# Swapping residues in an antibody Fv against 4-hydroxythreonine-4-phosphate dehydrogenase

The target is 4-hydroxythreonine-4-phosphate dehydrogenase from *Escherichia coli*.

Target sequence: MERKPVLGIFLGEAAGIGPELVAKVVADGTVYKYCRPVLIGDARVLALGQKIAGVHFQWNVISDPTEADWTTGNVPLLDLKAKF

Starting Fv, with VH and VL each numbered sequentially: VH: QVQLQQSDAELVKPGASVKISCKASGYSSTDYGMHWVKQKPEQGLEWIGYIRVDDGETKYNEKFKGKATLTADKSSSTAYMQLNSLTSEDSAVYFCKMLPLDYWGQGTTLTVSS VL: DIVMTQSQKFMSTSLGNRVSVTCKASQNINDNVAWFQQKPGQSPKTLIYSTSSRFSGVPDRFTGSGSGTDFTLTINNVQSEDLAEYFCQQNSRGRWTFGGGTKLEIK

The two are predicted to dock like this:
């Protein structure tokens, strides 16, 4: 069975449509049909996207892409502001 | 609106097996993780393991390998946990929890009495 | 295994006060912490995920904070319905462990 590609998905800017769109496709499971996603950006931007989309889901913060695990149900997030 | 409905309470004898179900409704995707958690009175919560409903991939807490077997029926959106060789130590409330959307089932009470 | 420690098993407070429930992880968990509320005879209810994100329908008086190994659930303006047991949970590395719980009482 061929594994789906790992795809880095940038959240984009808080004012753009990216955070809302990403939140929707993660919450309904659509993104997993096509790839094994790693979200990249600020966790606060993802939280804003969730609020705009009216969805709520947990993510798992990772410090290295090799830490990603898609089997638990939580989407991996490489948080660019993890060092503050 | 997502709901997780667990099967009814069970009263069983030592040495028996039981199969607890958790049915998800109100969620349009079959690609989610179903986690199982044990709670004994006064002892807090223990993670048993999970199953990815879409493909049946599982991961177990080592403590529960051989005790618990997780399965799923994708077509009915139902996850199952079978507990084998029951003893009084298995008497607890068992919860399912769905991710990514973070919903809990209502719990299934298992009583093992001699 | 990553051990989650809630050092206080019981806390007492008065209505309207602020209380803080603490949780310490045995190693860095990349802020992958959730907090749950559980009332007797009920399922746990998710309050906070990812250290500080409130779940749907959770009042603003519940806030989460922390980083590294030290995490806090703060309840401002405590209400009578907040009397419950509170658990932290780490979900890093694909394996869950829970704190032992903290029971909140009003005196």
């Amino acid at each position: 069975m061929e594994r789906k590609p790992v795809l880095g998905i940038f959240l984009g800017e808080a004012a753009g449509i990216g955070p809302e769109l990403v939140a929707k496709v993660v919450a309904d499971g659509t993104v997993y049909k096509y790839c094994r996603p790693v979200l990249i950006g600020d966790a606060r931007v993802l939280a804003l996207g969730q609020k705009i989309a009216g969805v709520h889901f947990q993510w798992n913060v990772i410090s290295d892409p090799t830490e990603a695990d898609w089997t638990t149900g939580n989407v991996p997030l490489l948080d660019l502001k993890a060092k503050f | 609106q997502v709901q997780l409905q667990q099967s009814d309470a069970e009263l069983v004898k030592p040495g028996a097996s039981v199969k607890i179900s958790c049915k998800a409704s109100g969620y349009s995707s079959t690609d989610y993780g179903m986690h199982w958690v044990k709670q004994k009175p006064e002892q807090g919560l223990e993670w048993i393991g999970y199953i990815r409903v879409d493909d049946g991939e599982t991961k177990y807490n080592e403590k529960f390998k051989g005790k618990a077997t997780l399965t799923a029926d994708k077509s009915s959106s139902t996850a199952y946990m079978q507990l084998n060789s029951l003893t009084s130590e298995d008497s607890a409330v068992y919860f399912c929890k769905m991710l990514p959307l973070d919903y809990w089932g209502q719990g299934t009470t298992l009583t093992v009495s001699s | 295994d990553i051990v989650m420690t809630q050092s206080q098993k019981f806390m007492s407070t008065s209505l309207g006060n602020r209380v803080s429930v603490t949780c310490k992880a045995s190693q860095n968990i990349n802020d992958n912490v959730a907090w749950f509320q559980q009332k007797p005879g009920q399922s746990p209810k998710t309050l906070i995920y990812s250290t500080s994100s409130r779940f749907s329908g959770v009042p603003d008086r519940f806030t989460g904070s922390g980083s590294g190994t030290d995490f806090t659930l703060t309840i401002n303006n405590v209400q009578s319905e907040d009397l419950a047991e509170y658990f932290c949970q780490q979900n890093s590395r694909g394996r869950w462990t829970f704190g032992g719980g903290t029971k909140l009482e009003i005196k």

All structures and binding effects described here were computed, not measured.

## 1. VH L99S/P100I/L101T

In CDR-H3, VH L99 rested on target G73 and L101 on target A27, while P100 skirted target V26 and F57. The candidate ranked below the starting design and had no reliable pose. Trading both leucines for polar residues may have weakened nonpolar packing.

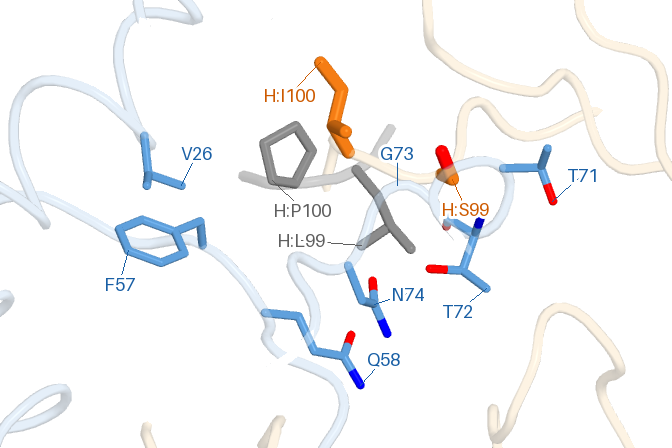
VH L99S/P100I near target V26, F57 and G73, with old side chains gray, new ones orange and target residues blue. Each close-up shows one of several predicted models, with close polar atoms joined by dashes; the text goes by what most predictions agree on, which may be fewer bonds.

## 2. VH L99P with VL Y49W/S56M

Besides VH L99, these swaps replaced VL S56, against target H56, and framework VL Y49, which hydrogen-bonded to target Q50 and lay along F57–W59. Predicted affinity decreased. No dependable pose emerged, leaving the cause unresolved.

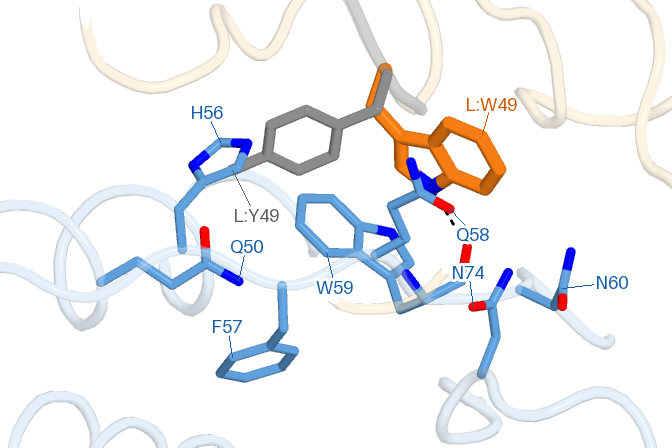
VL Y49W beside target Q50 and H56–N60.

## 3. VH Y50K/L99F with VL N91L

VH Y50 covered target T71 and T72, next to VH L99 on G73, and VL N91 hydrogen-bonded to target Q58 and N60. The candidate came out far behind in the prediction, its placement uncertain. Removing both an aromatic surface and an amide may have contributed.

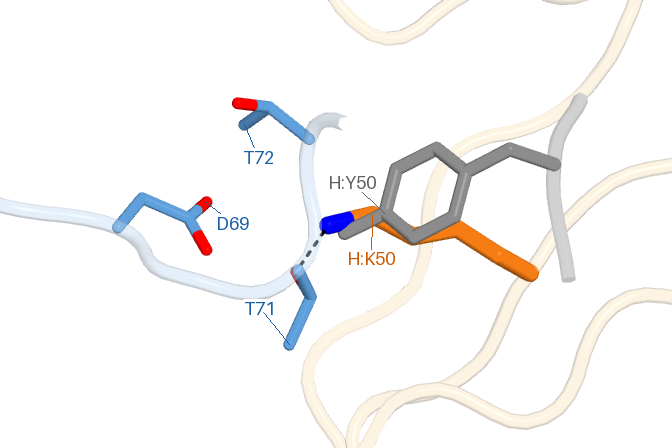
VH Y50K near target D69, T71 and T72.

## 4. VH R52Y

VH R52, in CDR-H2, only grazed target Y32 and W70. Tyrosine was predicted to impair binding. No trustworthy pose explained why, but an aromatic ring here was apparently not sufficient by itself.

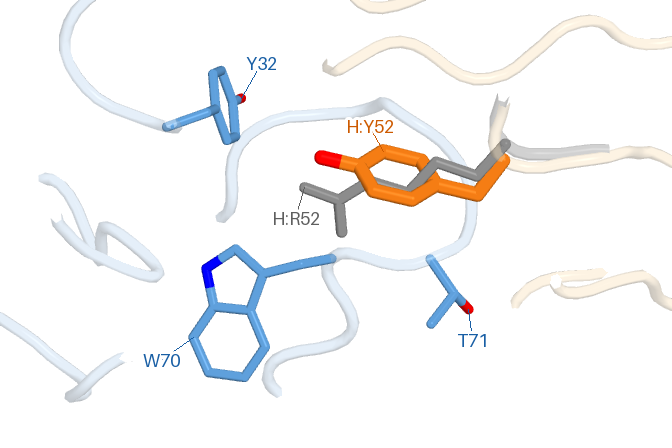
VH R52Y near target Y32, W70 and T71.

## 5. VH D31A/G33F/R52F

VH D31 leaned on target Y32, which VH R52 hardly reached, and VH G33 had no steady partner. Predicted affinity increased greatly, and this candidate became the working design.

Both new phenylalanines packed against target Y32, with VH F33 also reaching M1 and G73, while VH A31 settled against target G29 and K33. VH D55 gained a salt bridge to target K4, although hydrogen bonds from VH H35 and VL Y49 disappeared. Enclosing the target tyrosine in nonpolar surface probably helped, but no single swap can take the credit.

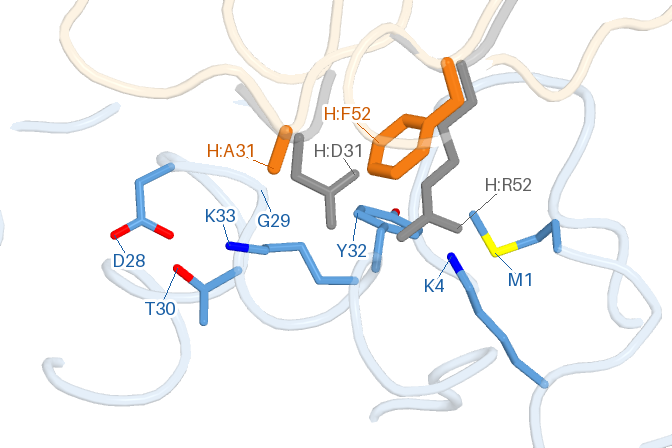
VH D31A/R52F near target G29, Y32 and K33, with the old binder laid onto the new pose.

## 6. VH L99S

VH L99 still lay against target G73. With serine, the prediction was essentially unchanged, and leucine stayed. Serine kept the contact, suggesting that it required little bulk.

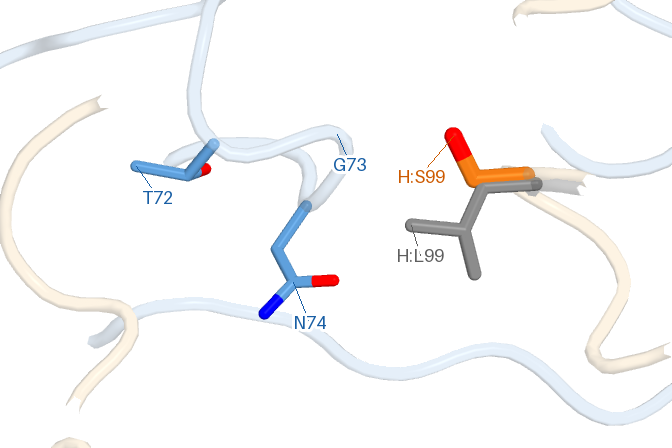
VH L99S beside target T72, G73 and N74.

## 7. VL R93G

In CDR-L3, VL R93 brushed target D69 and T72. The glycine candidate ranked lower. VL W96 lost its hydrogen bond to the target T72 backbone, while VH H35 and VL Y49 regained theirs. Glycine may have loosened the loop, or removed a useful attraction to the acidic D69.

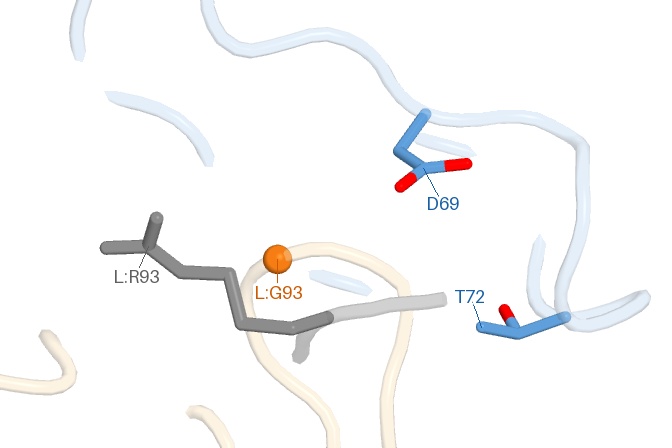
VL R93G near target D69 and T72.

## 8. VH F52K/D55E

VH F52 packed on target Y32, and VH D55 paired with target K4. Predicted affinity fell sharply. Glutamate preserved the salt bridge, but lysine found no steady partner, and VH F33 also left target Y32. Disrupting the aromatic cluster, with a positive charge introduced near target K33, was the likelier cause.

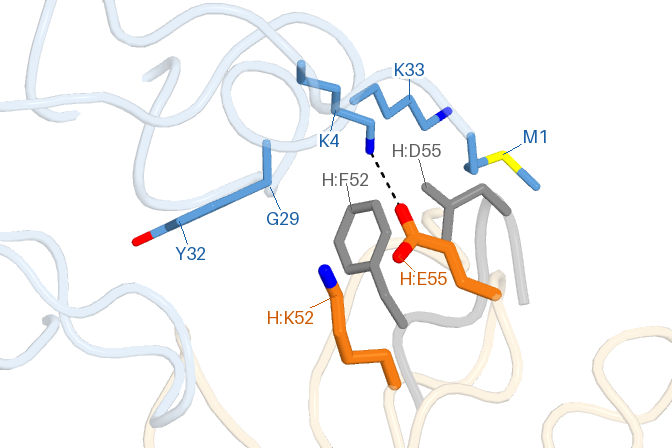
VH F52K/D55E near target K4, Y32 and K33.

## 9. VH L101H with VL N91Y/S92I

VH L101 contacted target A27, VL N91 hydrogen-bonded to target Q58 and N60, and VL S92 sat at the fringe. The candidate ranked far lower and lacked a credible pose. The larger side chains may have crowded the interface.

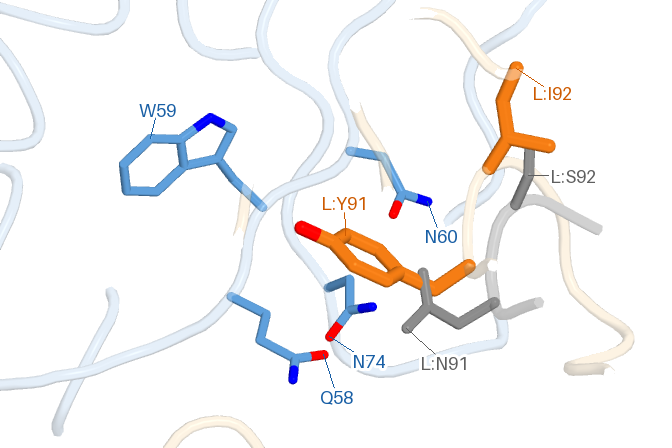
VL N91Y/S92I near target Q58, W59 and N60.

## 10. VH L99I

This swap moved the branch point of the VH side chain touching target G73. The candidate came out level in the prediction and was not adopted. Isoleucine kept the contact and VH P100 added one with target A27, again suggesting a tolerant position.

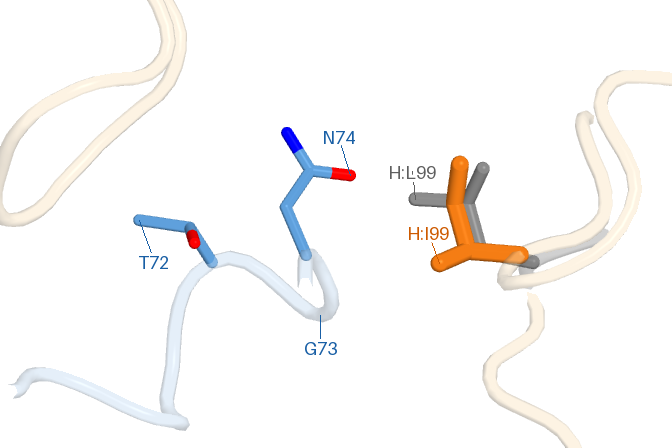
VH L99I beside target T72, G73 and N74.

## 11. VL S92K

VL S92 made only glancing contact with target N60, D69 and T72. Lysine was predicted to improve binding and entered the working design.

It remained just as peripheral. VL W96 gained packing on target T72 and VH F52 on target K33, while VL N91 lost its bond to target Q58, among other losses. The contacts gave no clear explanation, though long-range attraction to target D69 is plausible.

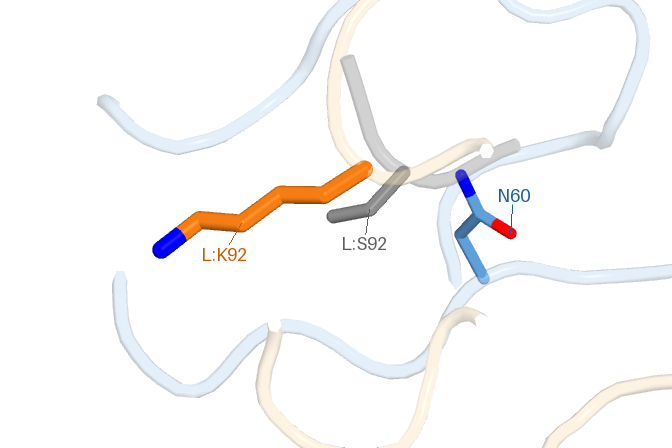
VL S92K near target N60.

## 12. VH S28T/S29P

In CDR-H1, VH S28 had no steady target contact, and VH S29 hydrogen-bonded to the backbone of target D28. The pair came out ahead in the prediction and joined the working design.

VH T28 stayed free, while VH P29 packed on target D28. VH T30 formed new backbone hydrogen bonds with D28, and VH Y27 shifted its bond there from target A27. Proline restricts backbone motion and may have shaped the loop for these bonds, although neither swap was tried alone.

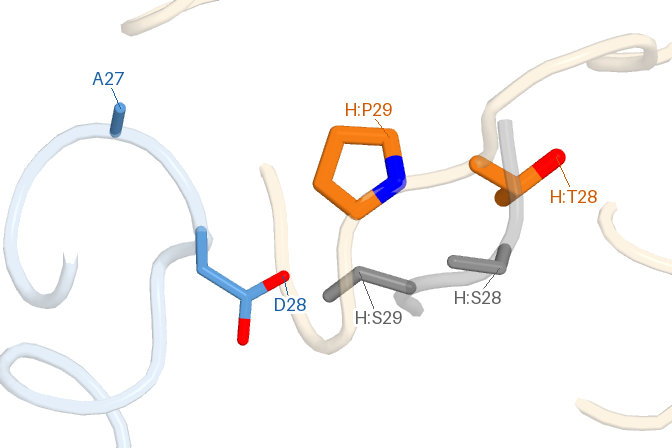
VH S28T/S29P beside target A27 and D28.

## 13. VL F55Y

VL F55, in CDR-L2, lay against target H56. Adding a hydroxyl left predicted affinity about the same, so phenylalanine remained. The ring still packed on H56, and the hydroxyl apparently found no partner.

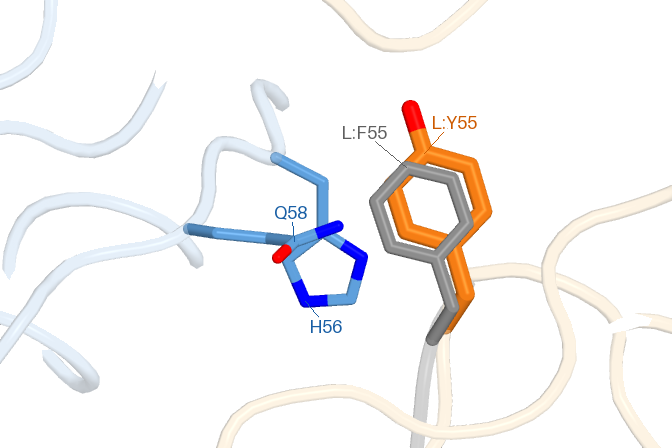
VL F55Y beside target H56 and Q58.

## 14. VH D55W/L99S with VL F55T

VH D55 formed the salt bridge to target K4, VH L99 touched target G73, and VL F55 met target H56. The candidate ranked lower. Tryptophan spread over target M1, K4 and K33 but could not pair charges, and threonine lost hold of H56. Since L99S had been neutral earlier, the lost salt bridge, the lost ring or both were probably responsible.

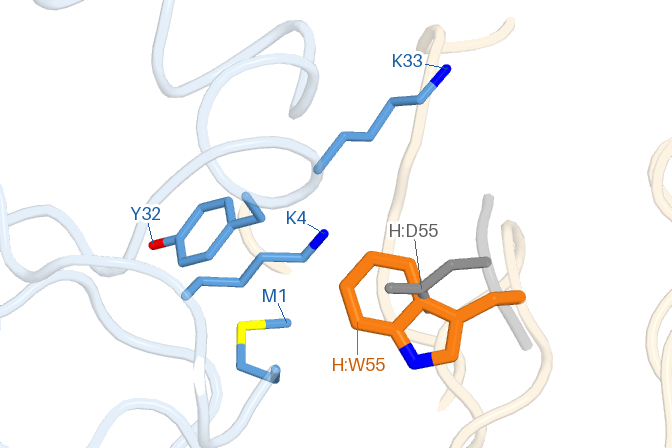
VH D55W near target M1, K4, Y32 and K33.

## 15. VH Y27I with VL S50K/G94L

VH Y27 hydrogen-bonded to target D28 and VL S50 to the target W59 backbone, while VL G94 lay just off target D69, T71 and T72. These swaps were predicted to impair binding severely, and no convincing pose resulted. Losing the hydroxyls or adding bulk could each have mattered.

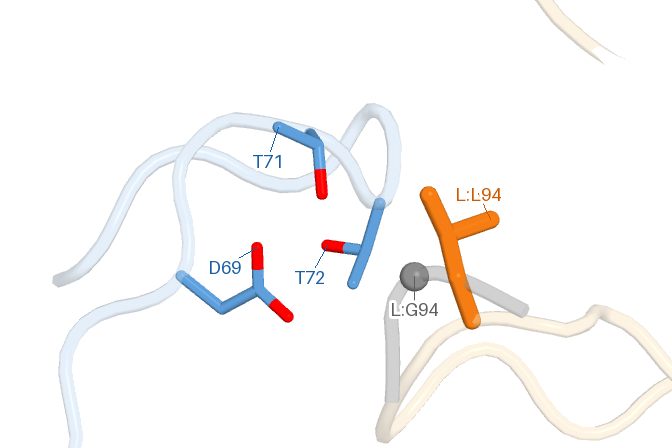
VL G94L near target D69, T71 and T72.

## 16. VL Y49W

VL Y49 now hydrogen-bonded to target H56 and packed along H56, Q58 and W59. Tryptophan ranked about equally and was not kept. It retained the Q58 and W59 packing but lost H56, and VL S50 lost its bond to W59. The larger ring may have compensated.

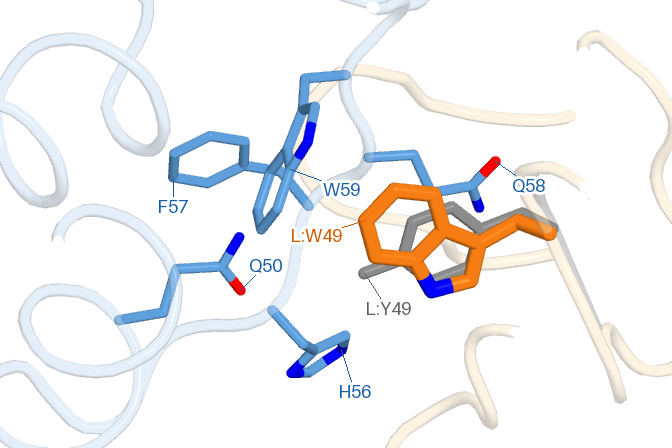
VL Y49W beside target Q50 and H56–W59.

## 17. VH F33L with VL G94L

VH F33 packed on target Y32, and VL G94 scarcely reached target T71 and T72. Predicted affinity decreased steeply. VL L94 did pack on both threonines, but VH L33 left target Y32, as did VH P100, and VH F52 lost target K33. Erosion of the aromatic cluster was a likely cause, although G94L, present in both this and candidate 15, may also have been costly.

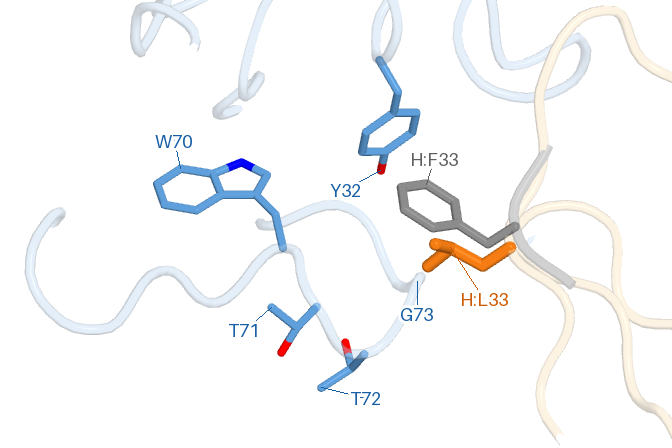
VH F33L near target Y32 and W70–G73.

## The resulting design

The best design was candidate 12, carrying VH S28T/S29P/D31A/G33F/R52F and VL S92K. It ranked far above the start, with a confidently predicted interface.

Final sequence: VH: QVQLQQSDAELVKPGASVKISCKASGYTPTAYFMHWVKQKPEQGLEWIGYIFVDDGETKYNEKFKGKATLTADKSSSTAYMQLNSLTSEDSAVYFCKMLPLDYWGQGTTLTVSS VL: DIVMTQSQKFMSTSLGNRVSVTCKASQNINDNVAWFQQKPGQSPKTLIYSTSSRFSGVPDRFTGSGSGTDFTLTINNVQSEDLAEYFCQQNKRGRWTFGGGTKLEIK

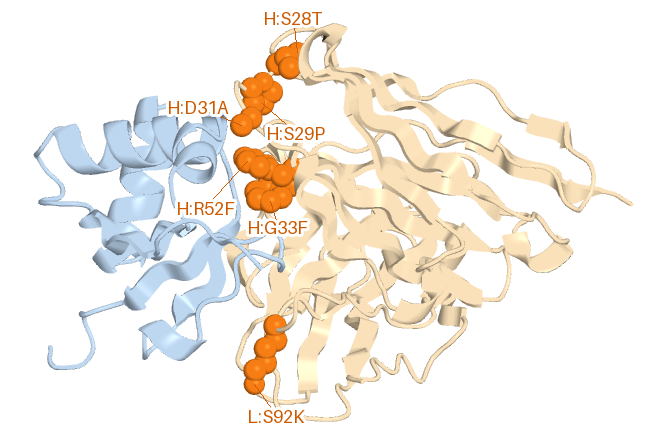
The final complex, with the target pale blue, the binder pale orange and side chains that differ from the start as orange spheres.

## What this target wants from a binder

The predictions favor nonpolar enclosure of target Y32 and K33, with phenylalanines at VH 33 and 52 and alanine at VH 31. They also favor a CDR-H1 that hydrogen-bonds to target D28 through VH Y27 and T30, with proline at VH 29. Acidic VH D54 and D55 complement target K33 and K4.

Along target H56–N60, the modelled interface uses aromatic rings at VL 49 and 55 and small polar residues at VL 50 and 91. VH Y50 and VL W96 cover target T71 and T72. Positive side chains at VL 92 and 93 are favored despite little direct contact. VH 99 accepts leucine, isoleucine or serine, and VL 49 and 55 tolerate the alternative rings tried.

The predictions argue against glycine at VL 93 and, less certainly because the swaps came in groups, against removing either phenylalanine at target Y32, giving up the K4 salt bridge, or placing bulky residues at VL 91 and 94.